# Point mutations in a minibinder against a putative restriction endonuclease domain

The starting design is an 84-residue minibinder whose β-strands lie against a putative restriction endonuclease domain-containing protein from Cytophagales. All structures and binding changes described here come from computation, not laboratory measurement.

Target sequence: MTAFTEQIDAEAEYLLERGKPMPSKNHSKLESRLARLLGNDYEEKYDIYVELSLELNTGRATPDLCLFTPEVSDWLEDEIRVKNAPLGVIEIVSPKQSTQELVDKLDLYFGAGVLSCWIVIPTFKMINIFHTKHDYKTFMNGELLDEKLGIRLNLEEVFK

Starting design: MSLSRTRRLVVRVNVDTFEVEIVDAELDPDDLELVAFASLDGDDVYVNVGVYHKSTGRAAAYPVTASLADVVDDRVTVEIQVDD

Here is the predicted structure of the unmutated complex.
């Protein structure tokens, strides 16, 4: 019963998380596109990770994308939970996600020393770049600029 | 007659959690999805309300400035004019 009950609890949690209606297809497409667009222009400035598990001093997180200072890879020695804070994180969300979950993520990342957190809202074709919980800029058209990371993106290419 | 054809939307935004709720609307509230962000600078509260129209798929963001003095229980009520 315990093993079966634990499986049911995990499956129920997974189904609840997957129950978010709209962004799973659009989320996946946009995550892939952002990785490509950032990689095209910034792979020498940043190591870009998708779905990297973090164990920050403020808690555990798995941002959709994150950016680190480049380092030489050791393909023989792998790291499951990275303890260093990234320079930037990107979260792709939907309007129906809990706003408390969003605020908790901002607190978690900025409390760990992350410089920029992007909140990408596909239904609005919008990217909000936070440098603190209360200091952000909203981009919907034209050129996005993250002044702390030195990143420029064309939003028409992001949401094509 | 206004060429913009805007509709009044009044929302209450929590400046700490960003929770947003509709207080009054000239639009069908069931047709709207909202997102809000707030930032504080001195005595000013800069609120940005994103509005998504389910029926048309259109979305826009509406920045508005409020006063910190108007924040009650971490919430501020703002009025925006939404494109119809």
């Amino acid at each position: 019963m315990t093993a079966f009950t634990e499986q049911i609890d995990a499956e129920a949690e997974y189904l609840l998380e997957r129950g978010k209606p709209m962004p799973s297809k659009n989320h996946s497409k946009l995550e892939s596109r952002l990785a490509r667009l950032l990689g095209n222009d910034y792979e020498e400035k940043y190591d870009i990770y998708v779905e990297l598990s973090l164990e920050l001093n403020t808690g555990r997180a798995t941002p959709d994308l994150c950016l680190f200072t480049p380092e030489v890879s050791d393909w023989l020695e792998d790291e499951i939970r990275v303890k260093n804070a990234p320079l930037g994180v990107i979260e792709i969300v939907s309007p129906k996600q809990s706003t408390q979950e969003l605020v908790d993520k901002l607190d978690l990342y900025f409390g760990a020393g992350v410089l920029s957190c992007w909140i990408v809202i596909p239904t609005f074709k919008m990217i909000n770049i936070f440098h603190t919980k209360h200091d952000y800029k909203t981009f919907m058209n034209g050129e996005l600029l993250d002044e702390k990371l030195g990143i420029r993106l064309n939003l028409e290419e992001v949401f094509k | 007659m206004s060429l913009s054809r805007t509709r009044r939307l009044v929302v209450r935004v929590n400046v700490d959690t960003f929770e947003v709720e509709i207080v009054d609307a000239e639009l069908d509230p069931d047709d709207l999805e909202l997102v809000a962000f707030a930032s504080l600078d001195g005595d000013d509260v800069y609120v940005n309300v994103g509005v998504y129209h389910k029926s048309t798929g259109r979305a826009a963001a509406y920045p508005v400035t409020a006063s910190l003095a108007d924040v009650v229980d971490d919430r501020v009520t703002v009025e925006i004019q939404v494109d119809d």

The binder's third strand crosses a largely hydrophobic surface, where its Val35 meets the target's Ile121 and Phe124, and its Phe37 reaches Leu102, Ile121, Asn128, Phe130 and Tyr136. To one side, binder Phe18 rests against target Val103 and Phe130. To the other, binder Tyr52 and Ala59 meet the short target helix bearing Phe124. Each candidate is compared with the working design, the best so far, which is initially this sequence.

## p.Ala59Leu

The mutation p.Ala59Leu, in the binder's fifth strand, gives a predicted loss. Alanine sits against the target's Phe124, whereas the leucine candidate cannot be docked reliably. There may be too little room beside the ring for a larger side chain.

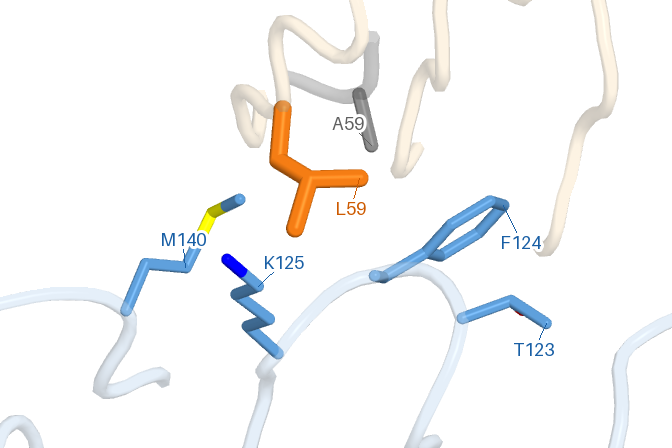
Close-up of p.Ala59Leu near target Thr123, Phe124, Lys125 and Met140, with the old side chain gray, the new one orange and target residues blue. The close-ups each come from a single predicted structure, whose polar contacts are dashed; the discussion ignores those that don't recur across predictions.

## p.Ala38Trp

With p.Ala38Trp, in the third strand, the candidate ranks worse. Alanine only grazes the target's His134 and Tyr136, and tryptophan leaves the binder's placement uncertain. Its bulk might disturb the fold or the strand's approach to the target.

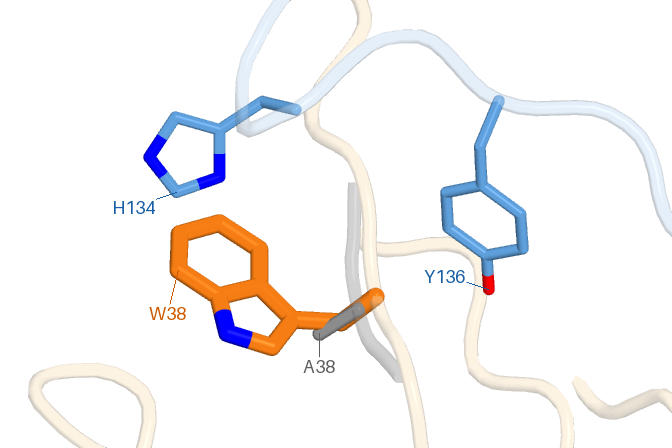
The p.Ala38Trp variant laid onto the earlier pose, with target His134 and Tyr136.

## p.Leu40Ile

Further along that strand, p.Leu40Ile leaves computed binding essentially unchanged. Both isomers merely brush the target's His134, so their branching appears to matter little. Leucine is kept.

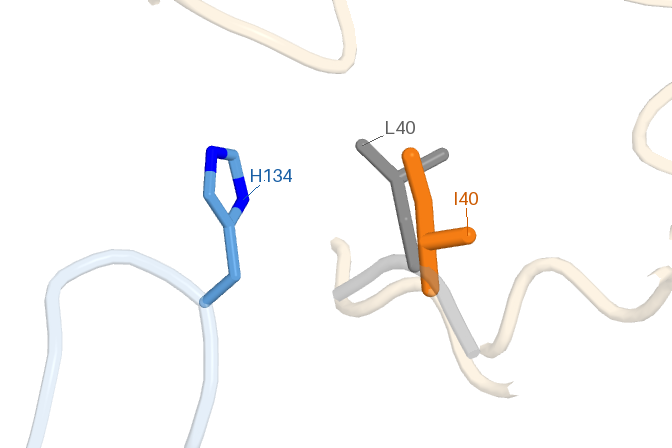
The p.Leu40Ile mutation beside target His134.

## p.Ala61Val

The fifth-strand mutation p.Ala61Val makes no appreciable difference to the ranking. Alanine lies at the fringe of the target's Met126 and Met140, and valine makes fuller contact with Met140. This added hydrophobic contact brings no evident benefit, and alanine stays.

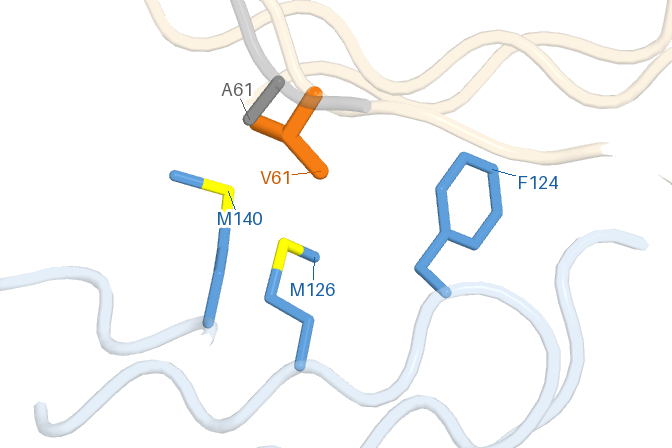
The p.Ala61Val mutation with target Phe124, Met126 and Met140.

## p.Tyr52Thr

Predicted affinity is lower with p.Tyr52Thr, in the fourth strand. Tyrosine lies against the target's Thr123 and Phe124, but threonine yields no dependable model of the complex. It is probably too short to cover this helix.

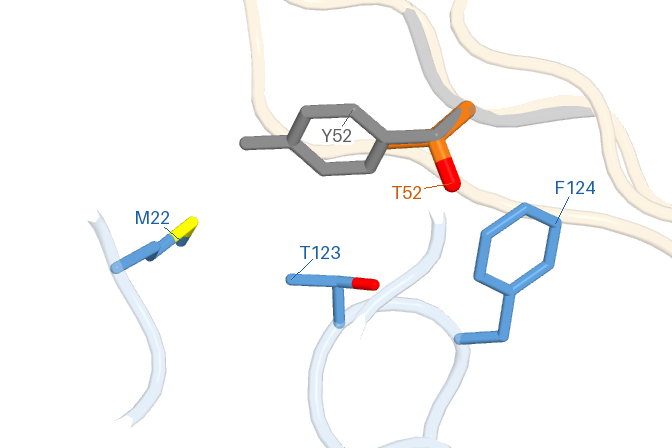
The p.Tyr52Thr variant laid onto the earlier pose, with target Met22, Thr123 and Phe124.

## p.Phe37Glu

Computed binding goes down with p.Phe37Glu, in the third strand. Phenylalanine occupies the mostly nonpolar patch around the target's Leu102, Ile121, Phe130 and Tyr136, and with glutamate the complex is no longer predicted with confidence. Losing the ring and burying a charge would both plausibly be costly.

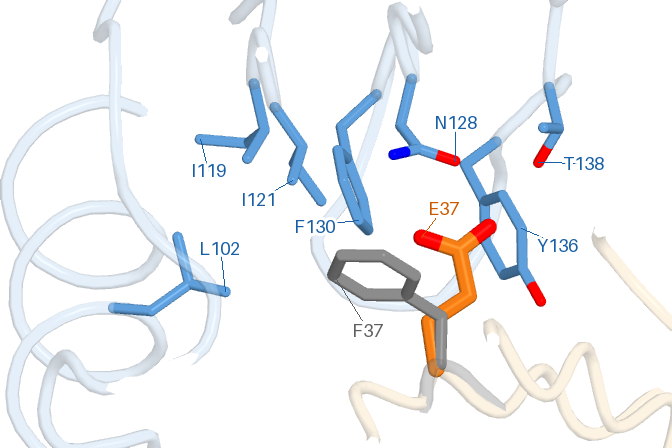
The p.Phe37Glu variant laid onto the earlier pose, with target Leu102, Ile119, Ile121, Asn128, Phe130, Tyr136 and Thr138.

## p.Phe18Gly

In the second strand, p.Phe18Gly produces a predicted loss. Glycine has no side chain to replace the ring against the target's Val103 and Phe130, and no trustworthy binding arrangement emerges. Its flexibility may also loosen the strand.

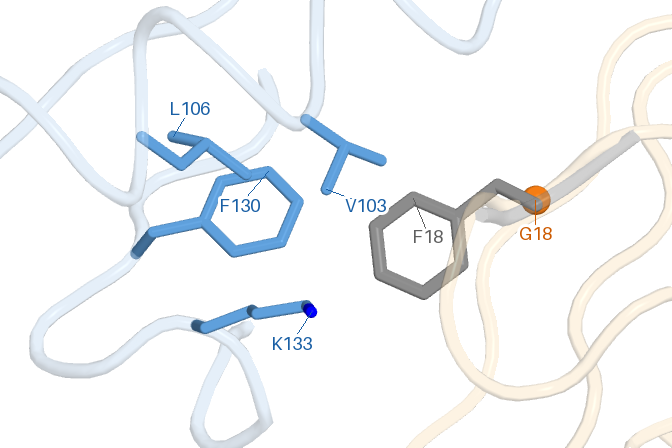
The p.Phe18Gly variant laid onto the earlier pose, with target Val103, Leu106, Phe130 and Lys133.

## p.Ala60Asn

The candidate carrying p.Ala60Asn, in the fifth strand, ranks about level with the working design. Alanine skims the target's Phe124 and Met140, and asparagine skims only Met140. The position seems peripheral enough to accept a polar group. The working design remains the starting sequence.

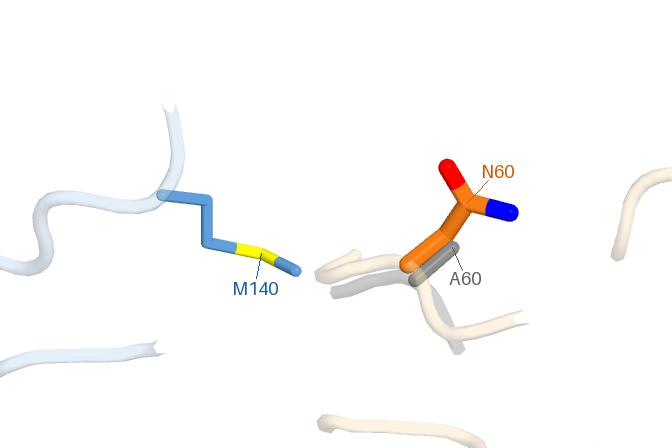
The p.Ala60Asn mutation beside target Met140.

## p.Asp16Asn

The loop mutation p.Asp16Asn gives a predicted gain. Aspartate forms a salt bridge and a backbone hydrogen bond with the target's Lys133, and neutral asparagine keeps only the latter. Elsewhere, binder Val35 gains contact with target Pro95 and Met126. An exposed salt bridge may be worth little, and the gain could reflect a subtle reseating of the binder. Asn16 enters the working design.

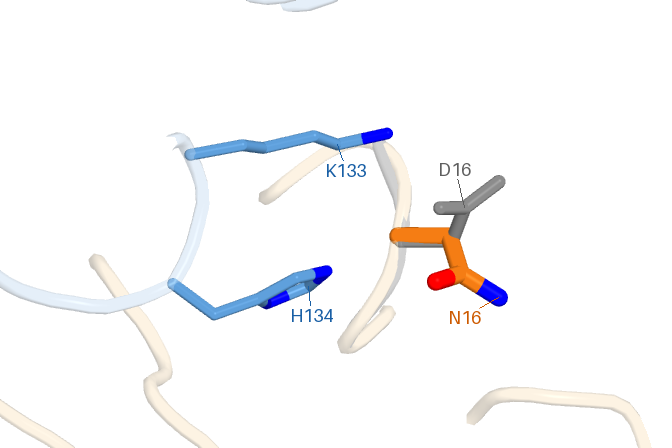
The p.Asp16Asn mutation with target Lys133 and His134.

## p.Tyr52Arg

With p.Tyr52Arg, predicted affinity is much higher. Arginine preserves tyrosine's contacts with the target's Thr123 and Phe124 and adds a hydrogen bond to the Thr123 backbone, while binder Glu33 now also meets Phe124. Unlike threonine, arginine presumably has the length to lie along the helix, and its charged tip suits an exposed backbone carbonyl. It is carried forward with Asn16.

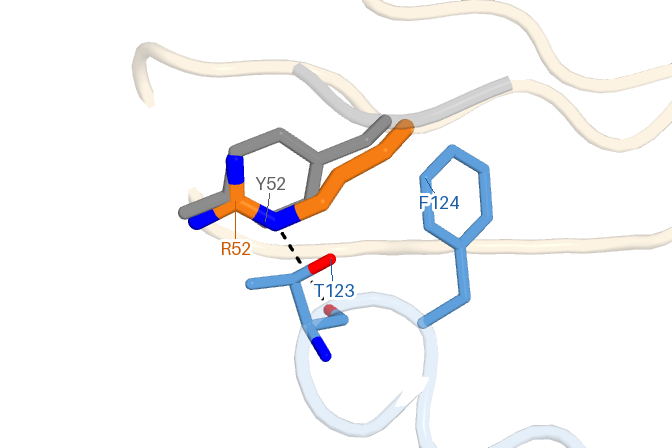
The p.Tyr52Arg mutation with target Thr123 and Phe124.

## p.Asn48Thr

The fourth-strand mutation p.Asn48Thr brings a large predicted gain. In the working design, asparagine contacts the target's Tyr136, shares a backbone hydrogen bond with it, and hydrogen-bonds to Thr138. Threonine retains the Tyr136 interactions and adds another hydrogen bond there, while its bond to Thr138 gives way to packing. A β-branched residue suits a strand, and its hydroxyl and methyl groups probably match this partly polar surface. Thr48 joins the working design.

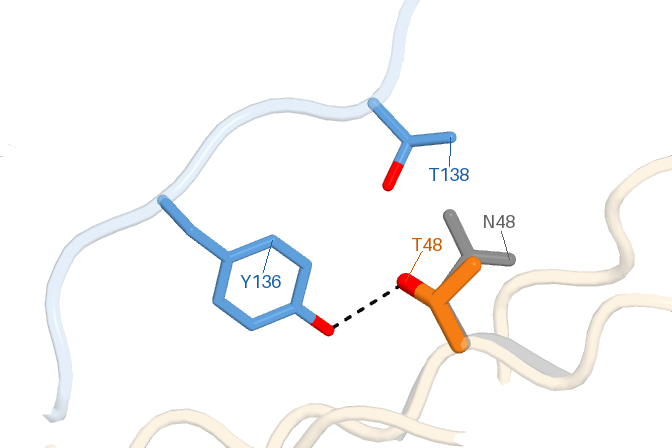
The p.Asn48Thr mutation with target Tyr136 and Thr138.

## p.Arg52Tyr

On this background, the reversion p.Arg52Tyr ranks worse. Both residues contact the target's Thr123 and Phe124, but with tyrosine, binder Glu33 loses touch with Phe124. Arginine's hydrogen bond to Thr123 is already absent from the working design's model, so its advantage may owe more to how it positions Glu33. Arginine is retained.

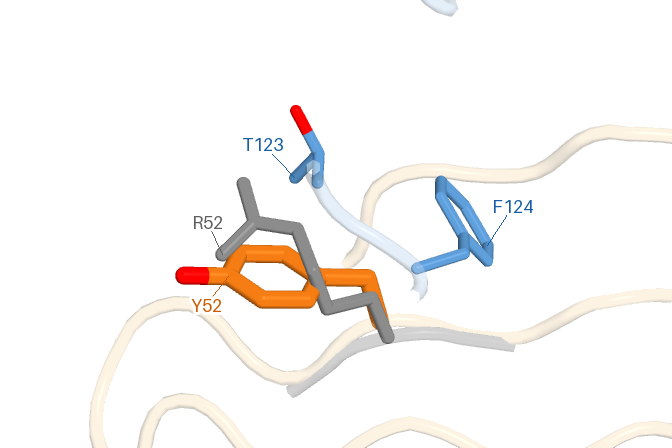
The p.Arg52Tyr mutation with target Thr123 and Phe124.

## p.Ala38Arg

Computed binding goes down sharply with p.Ala38Arg. Like alanine, arginine makes only glancing contact with the target's His134 and Tyr136. However, binder Asn16 loses its backbone hydrogen bond to target Lys133, and binder Leu40 loses the contact it now makes with His134. Together with the tryptophan result, this suggests that bulk here prevents a close approach to the target's loop.

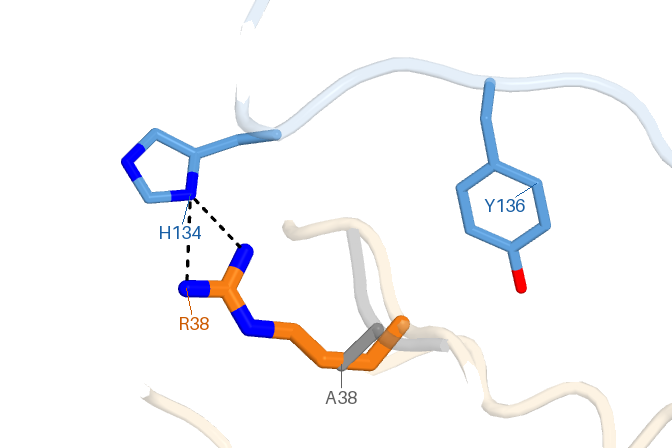
The p.Ala38Arg mutation with target His134 and Tyr136.

## p.Ala60Gly

Predicted affinity holds roughly steady with p.Ala60Gly. Either residue makes only marginal contact with the target's Met140. As with asparagine, the side chain here appears to contribute little, and the mutation is not adopted.

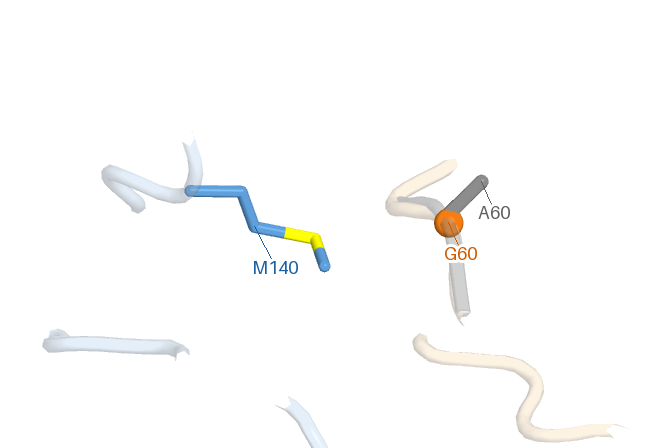
The p.Ala60Gly mutation beside target Met140.

## p.Phe37Ala

A large predicted loss follows p.Phe37Ala. Alanine keeps the backbone hydrogen bond and contact with the target's Tyr136 but cannot reach Ile121, Asn128 or Phe130. Binder Val35 also parts from target Pro95. Since alanine introduces no charge, the missing ring is a likely cause of loss for both this candidate and the glutamate one.

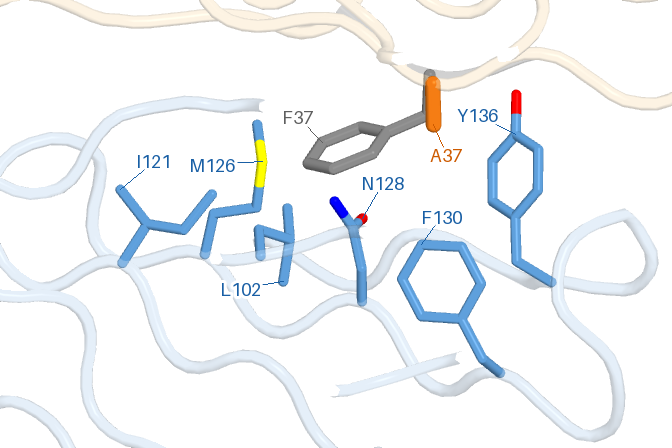
The p.Phe37Ala mutation with target Leu102, Ile121, Met126, Asn128, Phe130 and Tyr136.

## The resulting design

The best design overall carries p.Asp16Asn/p.Asn48Thr/p.Tyr52Arg. It ranks far better than the start, and its interface is predicted with confidence.

Final design: MSLSRTRRLVVRVNVNTFEVEIVDAELDPDDLELVAFASLDGDDVYVTVGVRHKSTGRAAAYPVTASLADVVDDRVTVEIQVDD

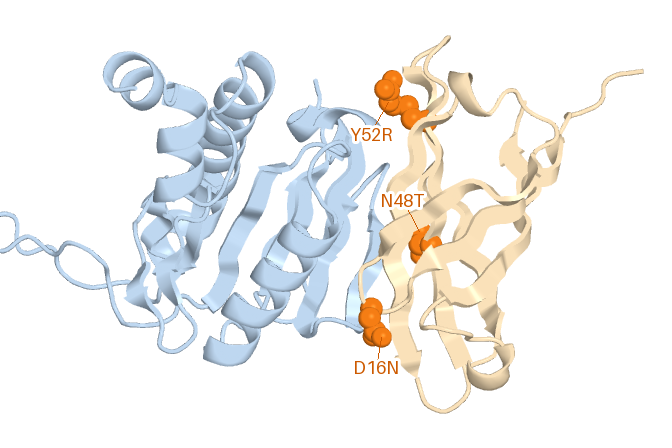
The whole final complex, with the target pale blue, the binder pale orange and side chains that differ from the start as orange spheres.

## What the target wants from a binder

The predictions favor a hydrophobic core built on binder Phe37, against the target's Ile121, Phe130 and Tyr136, and binder Phe18, against Val103 and Phe130. Binder Val35, which is not varied here, extends this core toward target Pro95, Phe124 and Met126.

Around the core, they favor threonine at binder position 48, facing the target's Tyr136 and Thr138, and neutral asparagine over aspartate at 16, beside Lys133. Position 52 appears to need a long side chain against target Thr123 and Phe124, with arginine preferred to tyrosine.

The models argue against removing either core ring, shortening residue 52, or enlarging the binder's alanines at 38 and 59. Binder positions 40, 60 and 61 tolerate the modest changes tried but offer no predicted gain from them.